# Antibody Fv variants against a bacterial GIY-YIG domain-containing protein

Target, a bacterial GIY-YIG domain-containing protein: MFHYVYVLESLKNSSLYVGLTKNLKTRLQEHNRGLNFSTKSHKPWRIVYCEAFLNGDDAVRRERYLKTNQGARLLKRMLKEYFYSKRLKN

Starting Fv, with heavy and light chains each numbered sequentially: VH: QVQLVQSGAEVKKPGASVKVSCKAFGYTFTGYEIHWVRQAPGQGLEWVGWIDPNSGDTNYAQKFQGRVTMTRDTSISTAYMELSRLRSDDTAVYYCARLLVFYWPDDDGQYWGQGTMVTVSS VL: DIQMTQSPSSVSASVGDRVTIACRASQSVSNFLNWYQQRPGKAPQLLIYAASNLESGVPSRFSGSGSGTDFTLTINSLQPEDFATYYCQQDLDDNVTFGGGTKLEIK

A model of the two together, with the target as the first chain:
Amino acid sequence: MFHYVYVLESLKNSSLYVGLTKNLKTRLQEHNRGLNFSTKSHKPWRIVYCEAFLNGDDAVRRERYLKTNQGARLLKRMLKEYFYSKRLKN
Amino acid sequence: QVQLVQSGAEVKKPGASVKVSCKAFGYTFTGYEIHWVRQAPGQGLEWVGWIDPNSGDTNYAQKFQGRVTMTRDTSISTAYMELSRLRSDDTAVYYCARLLVFYWPDDDGQYWGQGTMVTVSS
Amino acid sequence: DIQMTQSPSSVSASVGDRVTIACRASQSVSNFLNWYQQRPGKAPQLLIYAASNLESGVPSRFSGSGSGTDFTLTINSLQPEDFATYYCQQDLDDNVTFGGGTKLEIK
């Protein structure tokens, strides 16, 4: 069973959230039902990136890294084409 | 409670170097980049570069490549910017700032130091 | 580097006016565009992040719009304390760039 480190983008204000779960579909539904304190005020959310790990400790270490400045820079570079193509209404 | 406190004003001659310090208070210093931004009298903001205090990695604006060095001492939560081969047009207020890399739902915003005036004159 | 061009470079307006300031990027920055206010003698202060989100404590008369290359800061009822210089700034790239600034003067 994989552990997923995932990145959400808010469809409301484009804020980003990094999380860890064993079930991406269920966890995304929880975020979009407002069941997570950190994400409820900016729902709805979509998954824009994920990584899978067999070992849970490797996943935890990766989640912590992606929340750092250097991890955030890596995310911007990895998703650069996604961000270039994204549109916002005036 | 987050605060960035910079070293005092400097007066330098052309050709010299200056090293400005920026001491961080009230947060985990290694968790956030420190940016340096300067402003010549009556002019706009000019980004100089950033340092990641955790890794020591730096990124400099092209204009300053080869003249600027950014360092840090994590034991005293202090970032440094050194600018060499000073010219009169390097006269400016130099700010350190904790800028946002991403915005996270729980982030507490941006913080700027008070600025350090560096005057380069004959 | 991504060039940020602000217009106008200065604007004169009266208290109560609606003011619009434009910022154009030389290539897309998505919504990684921030707006700053700088009062004379002070460090800049963040007003708007990610193109349209108000920073905590910023009055609702400020708003930001746009994405990609074209962005707008709007002040919907100018107050005396809004007399300042305004800067846009992109942070999509590892190299940060600021616009040239727009000085807002009261008539």

All structures and binding effects described here were computed, and none was measured.

## Aspartate in place of heavy Glu33, phenylalanine in place of heavy Trp104

These mutations were predicted to weaken binding, so the starting design remained the parent. Heavy Glu33 had formed a salt bridge with target Arg73, while heavy Trp104 lay against target Leu16, Tyr17, Val18 and Lys67. Both replacements were chemically similar but smaller, and may have fallen short of those partners. The candidate could not be placed reliably on the target.

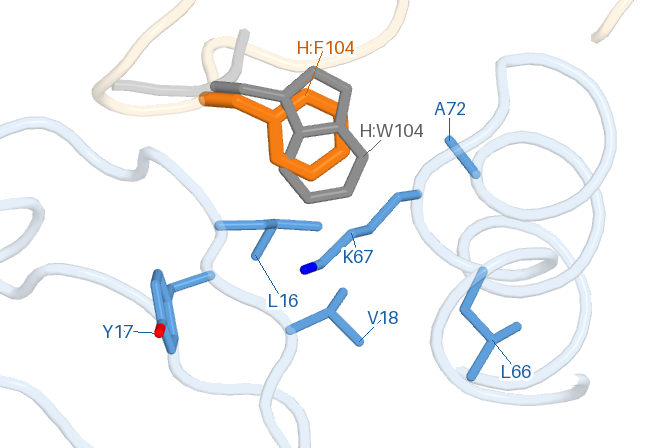
Phenylalanine (orange) in place of heavy Trp104 (gray), with target residues including Leu16, Tyr17 and Val18 in blue. In every panel, a dashed line is a polar contact in that particular model; the text goes by what most predictions agree on, which may be fewer bonds.

## Aspartate in place of heavy Val101, methionine in place of light Ser30

Predicted affinity decreased, and neither mutation was kept. Heavy Val101 had rested against target Asn69 and Arg73, and light Ser30 against target Phe83. Burying a carboxylate where valine sat could be costly even near arginine, but no dependable structure emerged to show this.

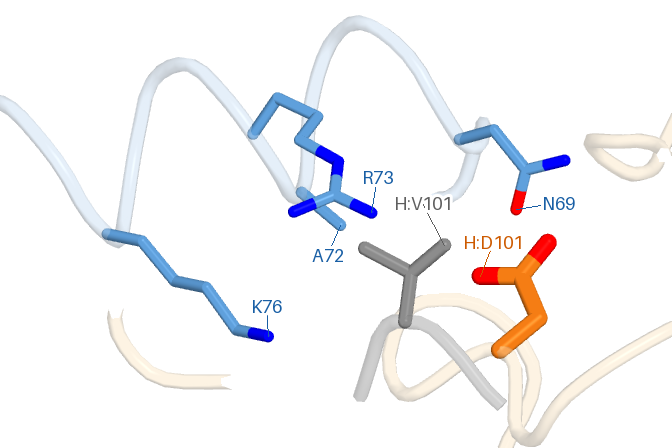
Aspartate in place of heavy Val101, overlaid on the parent's pose near target Asn69, Arg73 and Lys76.

## Alanine in place of heavy Pro105

Alanine was predicted to strengthen binding greatly, and this candidate became the parent. The proline had only grazed target Leu16, Ser38 and Trp45. Alanine made a backbone-to-backbone hydrogen bond with target Leu16 and packed against target Tyr17 and Trp45, while heavy Phe102 gained contact with target Phe83. Proline lacks a backbone NH, so supplying one probably let CDR-H3 pair with the target's strand.

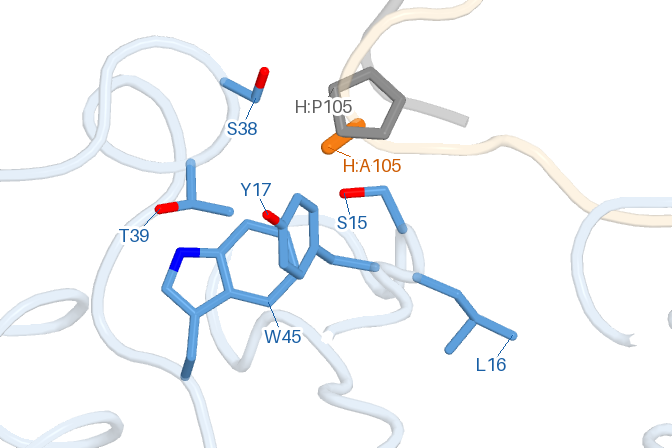
Alanine in place of heavy Pro105, beside target Leu16, Tyr17 and Trp45.

## Tyrosine in place of heavy Phe102, lysine in place of light Asp91

This pair was predicted to be very harmful and was dropped. Heavy Phe102 had nestled among target Leu16, Ala72, Leu75, Lys76 and Phe83, and light Asp91 had a backbone hydrogen bond to target Lys76. The new binding mode was uncertain. A hydroxyl may have suited the largely nonpolar pocket poorly, or lysine may have repelled target Lys76.

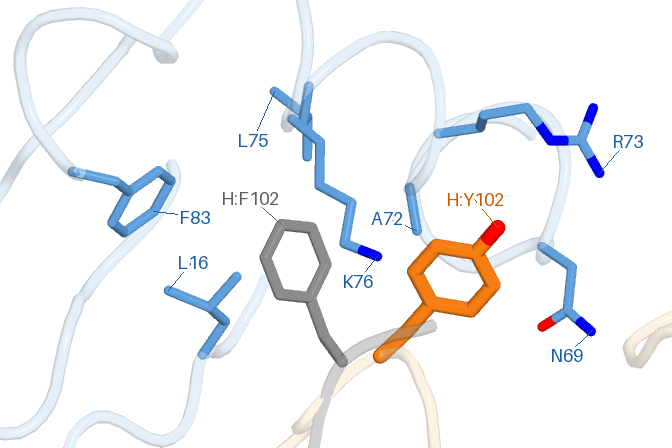
Tyrosine in place of heavy Phe102, among target Leu16, Ala72, Leu75 and Lys76.

## Arginine in place of light Ser30

Arginine was predicted to diminish binding sharply, leaving the parent unchanged. Serine had touched target Phe83 and hydrogen-bonded to its backbone. Arginine's contacts could not be assigned, though a long cation would plausibly be unwelcome near target Lys80 and Arg87.

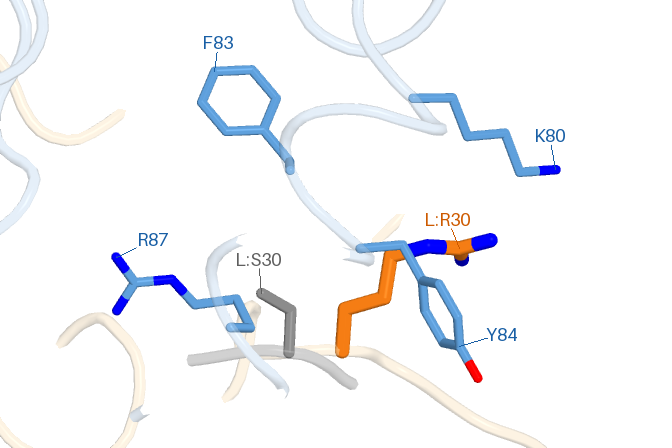
Arginine in place of light Ser30, near target Lys80, Phe83 and Arg87.

## Valine in place of heavy Phe102, tyrosine in place of light Leu92

Predicted affinity increased, and both mutations were carried forward. Heavy Val102 still met target Leu16, Ala72 and Lys76 but no longer reached Leu75 or Phe83. Light Tyr92, like the leucine, only brushed the target, and light Asp94 lost its salt bridge to target Arg77. These contacts did not explain the gain.

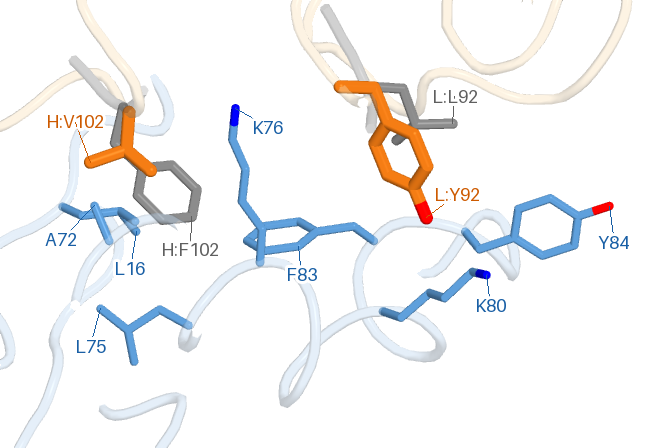
Valine in place of heavy Phe102 and tyrosine in place of light Leu92, with target Leu16, Ala72, Lys76 and Lys80.

## Leucine in place of heavy Glu33

This mutation was predicted to weaken binding and was set aside. Leucine stayed against target Asn69 and made a backbone hydrogen bond to it, but could not replace the salt bridge to target Arg73. Losing that charge pair was the likely cost.

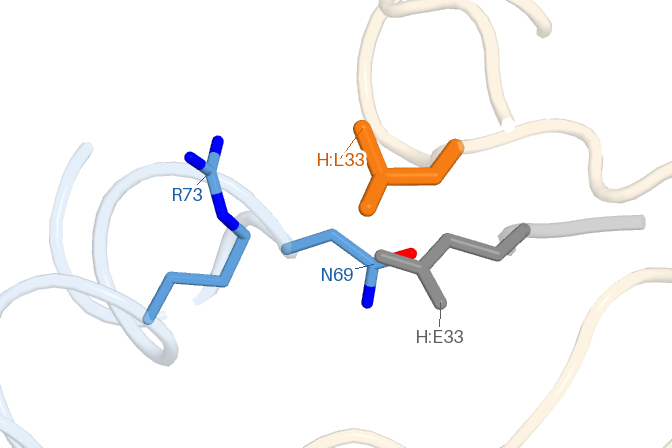
Leucine in place of heavy Glu33, beside target Asn69 and Arg73.

## Isoleucine in place of light Ser30, tyrosine in place of light Asn31

Together these were predicted to be harmful, and the parent stood. Light Ile30 traded a hydrogen bond to the target's Phe83 backbone for packing against Phe83 and Tyr84. Light Tyr31 hydrogen-bonded to target Glu9 instead of Ser14, and leaned on target Ser14, Phe83 and Arg87. The added bulk may not have repaid the loss of the original hydrogen bonds.

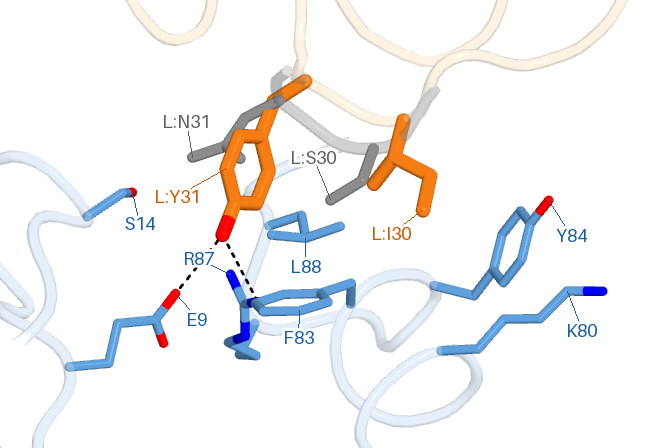
Isoleucine in place of light Ser30 and tyrosine in place of light Asn31, near target Glu9, Ser14, Phe83 and Tyr84.

## Arginine in place of heavy Asp52, glycine in place of light Asp94

Predicted affinity decreased steeply, and both mutations were discarded. Heavy Asp52 had skimmed target Gln70, and light Asp94 had formed a salt bridge with target Arg73. No reliable complex was obtained, but removing two acids and adding a base probably worsened the match to this basic helix.

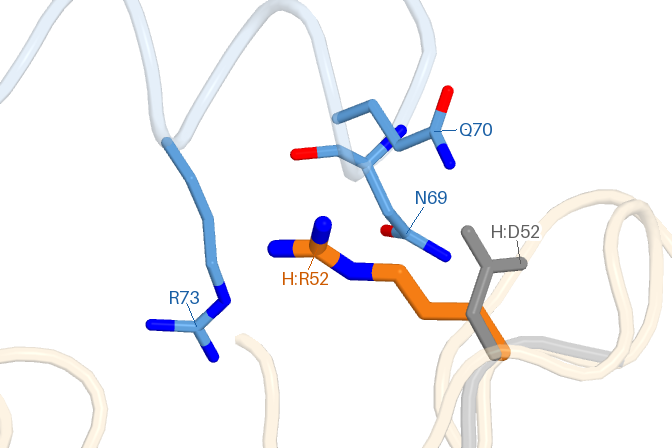
Arginine in place of heavy Asp52, overlaid on the parent's pose near target Asn69, Gln70 and Arg73.

## Isoleucine in place of heavy Trp104, serine in place of light Asn31

The combination was predicted to weaken binding greatly and was not retained. Heavy Trp104 had covered target Leu16, Tyr17, Val18 and Ala72, and light Asn31 had hydrogen-bonded to target Ser14. Isoleucine probably could not span the same patch, although the candidate's placement was unresolved and serine may have contributed.

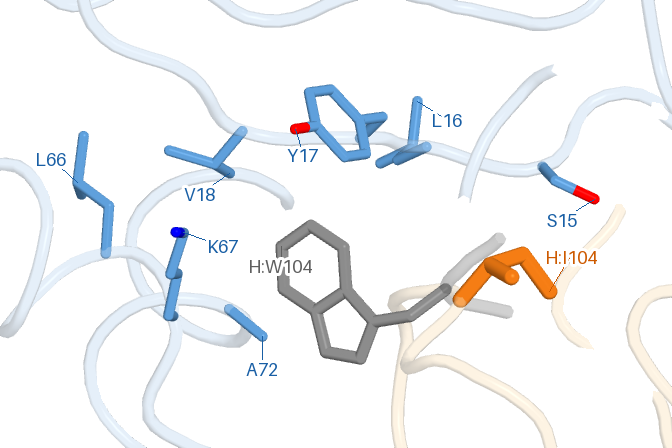
Isoleucine in place of heavy Trp104, with target Leu16, Tyr17, Val18 and Ala72.

## Valine in place of heavy Ala105, glutamate in place of heavy Asp107

These mutations were predicted to boost binding, and both entered the parent. Heavy Val105 preserved the backbone bond to target Leu16 and the packing against Tyr17 and Trp45, and also reached target Ser15 and His42. Neither acid at heavy position 107 made a lasting contact. Fuller packing by valine was the likelier cause, though it was not tested alone.

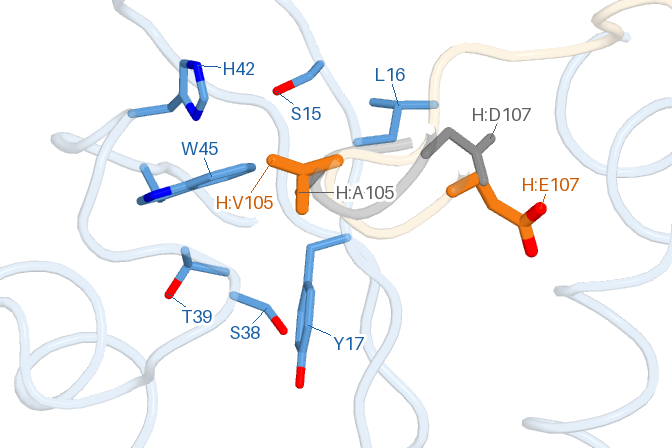
Valine in place of heavy Ala105 and glutamate in place of heavy Asp107, with target Tyr17, His42 and Trp45.

## Alanine in place of light Ser30, aspartate in place of light Tyr92

The pair was predicted to be helpful and was adopted. Light Ala30 gave up the hydrogen bond to target Phe83 and settled against Tyr84. Light Asp92 made a backbone hydrogen bond to target Lys76, which tyrosine had scarcely touched. Light Asp91 gained salt bridges to target Arg73 and Lys76, and light Phe32 reached target Tyr84.

In exchange, light Asp94 lost its bridge to target Arg73, and heavy Val105 its contact with target Ser15. Smaller side chains and extra negative charge may have seated the light chain better against this basic surface.

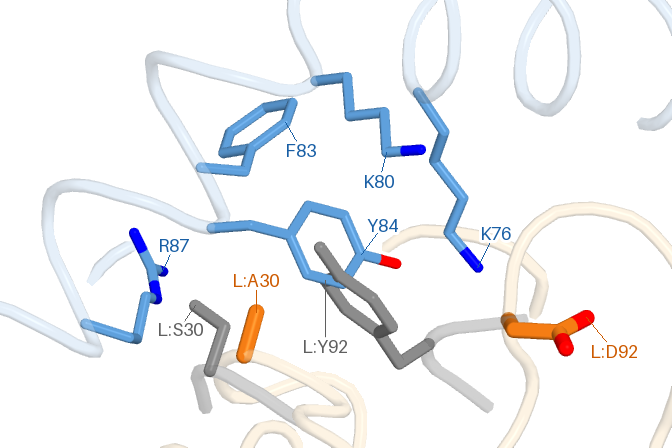
Alanine in place of light Ser30 and aspartate in place of light Tyr92, near target Lys76, Phe83 and Tyr84.

## Asparagine in place of heavy Asp52, isoleucine in place of heavy Leu99

Predicted affinity decreased, so the parent was retained. Heavy Asn52 lay against target Gln70 as aspartate had, while heavy Ile99 lost leucine's faint contact with target Asn69. Heavy Trp50 parted from target Gln70, but light Asp93 gained a salt bridge to target Arg77. These mixed changes offered no clear explanation.

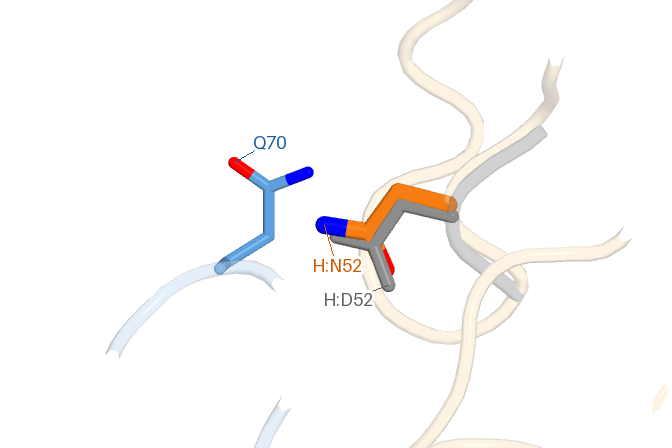
Asparagine in place of heavy Asp52, beside target Gln70.

## Aspartate in place of heavy Tyr32, glycine in place of light Ser28

These mutations were predicted to diminish binding and were left out. Heavy Tyr32 had packed against target Asn69, which aspartate hardly reached. Heavy Gly31 and Glu33 lost their backbone hydrogen bonds to that residue, and heavy Glu33 its packing against target Arg73. This loosening of CDR-H1 apparently outweighed the light chain's gains, including a backbone hydrogen bond from light Gly28 to target Tyr84.

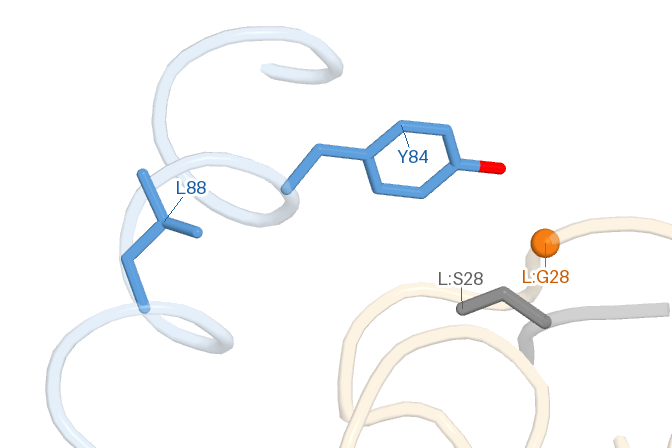
Glycine in place of light Ser28, near target Tyr84 and Leu88.

## Methionine in place of heavy Tyr103, valine in place of heavy Trp104

A large decrease in predicted affinity ruled this candidate out. Heavy Met103 kept the backbone bond to target Leu16 and added contact with Ser15. Heavy Val104, however, only grazed target Leu16 and Val18, whereas tryptophan had covered both along with Tyr17, Lys67 and Leu75. Heavy Val101 also lost its hydrogen bond to target Lys76, and heavy Val102 its contact with target Ala72, suggesting that the indole had anchored the loop.

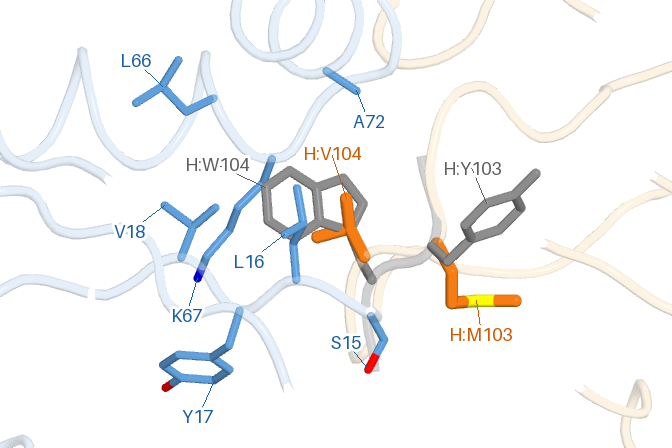
Methionine in place of heavy Tyr103 and valine in place of heavy Trp104, with target Ser15, Leu16, Tyr17 and Val18.

## Serine in place of light Asn31, leucine in place of light Phe32

This combination was predicted to be very harmful and was rejected. Light position 31 made only marginal contact before and after. Light Phe32 had packed against target Lys76, Phe83 and Tyr84, but leucine merely brushed Lys76. Heavy Glu33 and Trp50 also lost contacts with target Gln70. The missing aromatic ring was probably the main cost.

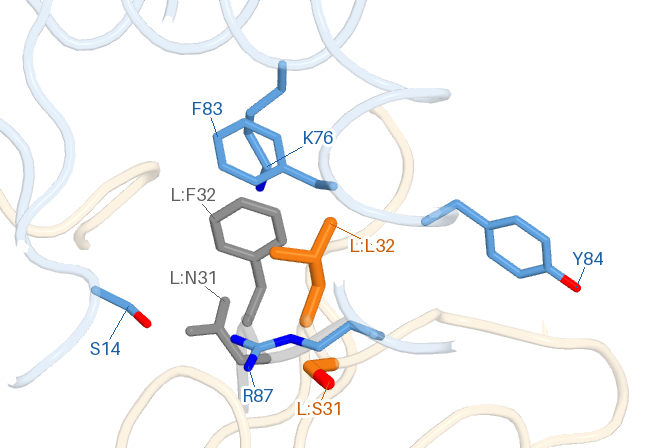
Serine in place of light Asn31 and leucine in place of light Phe32, near target Lys76, Phe83, Tyr84 and Arg87.

## The final design and what the predictions favored

The best design carried heavy Val102, Val105 and Glu107 with light Ala30 and Asp92, and its predicted affinity was far above the starting design's.

Final sequence: VH: QVQLVQSGAEVKKPGASVKVSCKAFGYTFTGYEIHWVRQAPGQGLEWVGWIDPNSGDTNYAQKFQGRVTMTRDTSISTAYMELSRLRSDDTAVYYCARLLVVYWVDEDGQYWGQGTMVTVSS VL: DIQMTQSPSSVSASVGDRVTIACRASQSVANFLNWYQQRPGKAPQLLIYAASNLESGVPSRFSGSGSGTDFTLTINSLQPEDFATYYCQQDDDDNVTFGGGTKLEIK

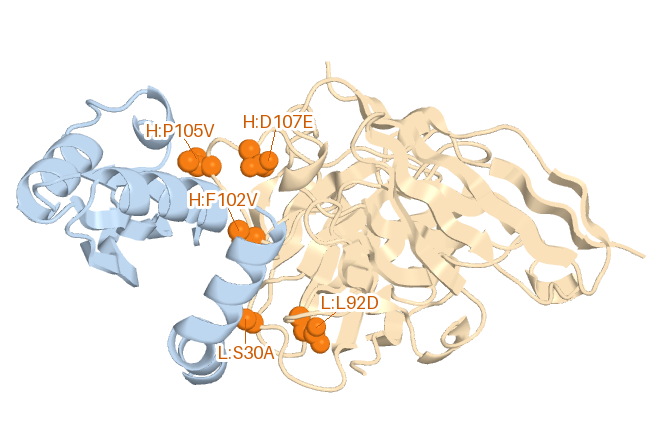
The final complex, with the target pale blue, the binder pale orange and side chains that differ from the start as orange spheres.

In the confidently modelled final interface, heavy Tyr103 and Val105 paired through their backbones with target Leu16. The predictions favored tryptophan at heavy 104, compact nonpolar side chains at heavy 101 and 102, and a small hydrophobic residue with a free backbone NH at heavy 105. They also favored acids at heavy 33 and light 91 to 94, facing target Arg73, Lys76 and Arg77. Aromatic rings were preferred at heavy 32, against target Asn69, and at light 32, against target Phe83 and Tyr84.

The predictions disfavored proline at heavy 105, smaller replacements for heavy Trp104, bulky residues at light 30 and added positive charge near the basic helix. Only the preferences at heavy 33, heavy 105 and light 30 had support from single mutations, and the rest were inferred from pairs and modelled contacts.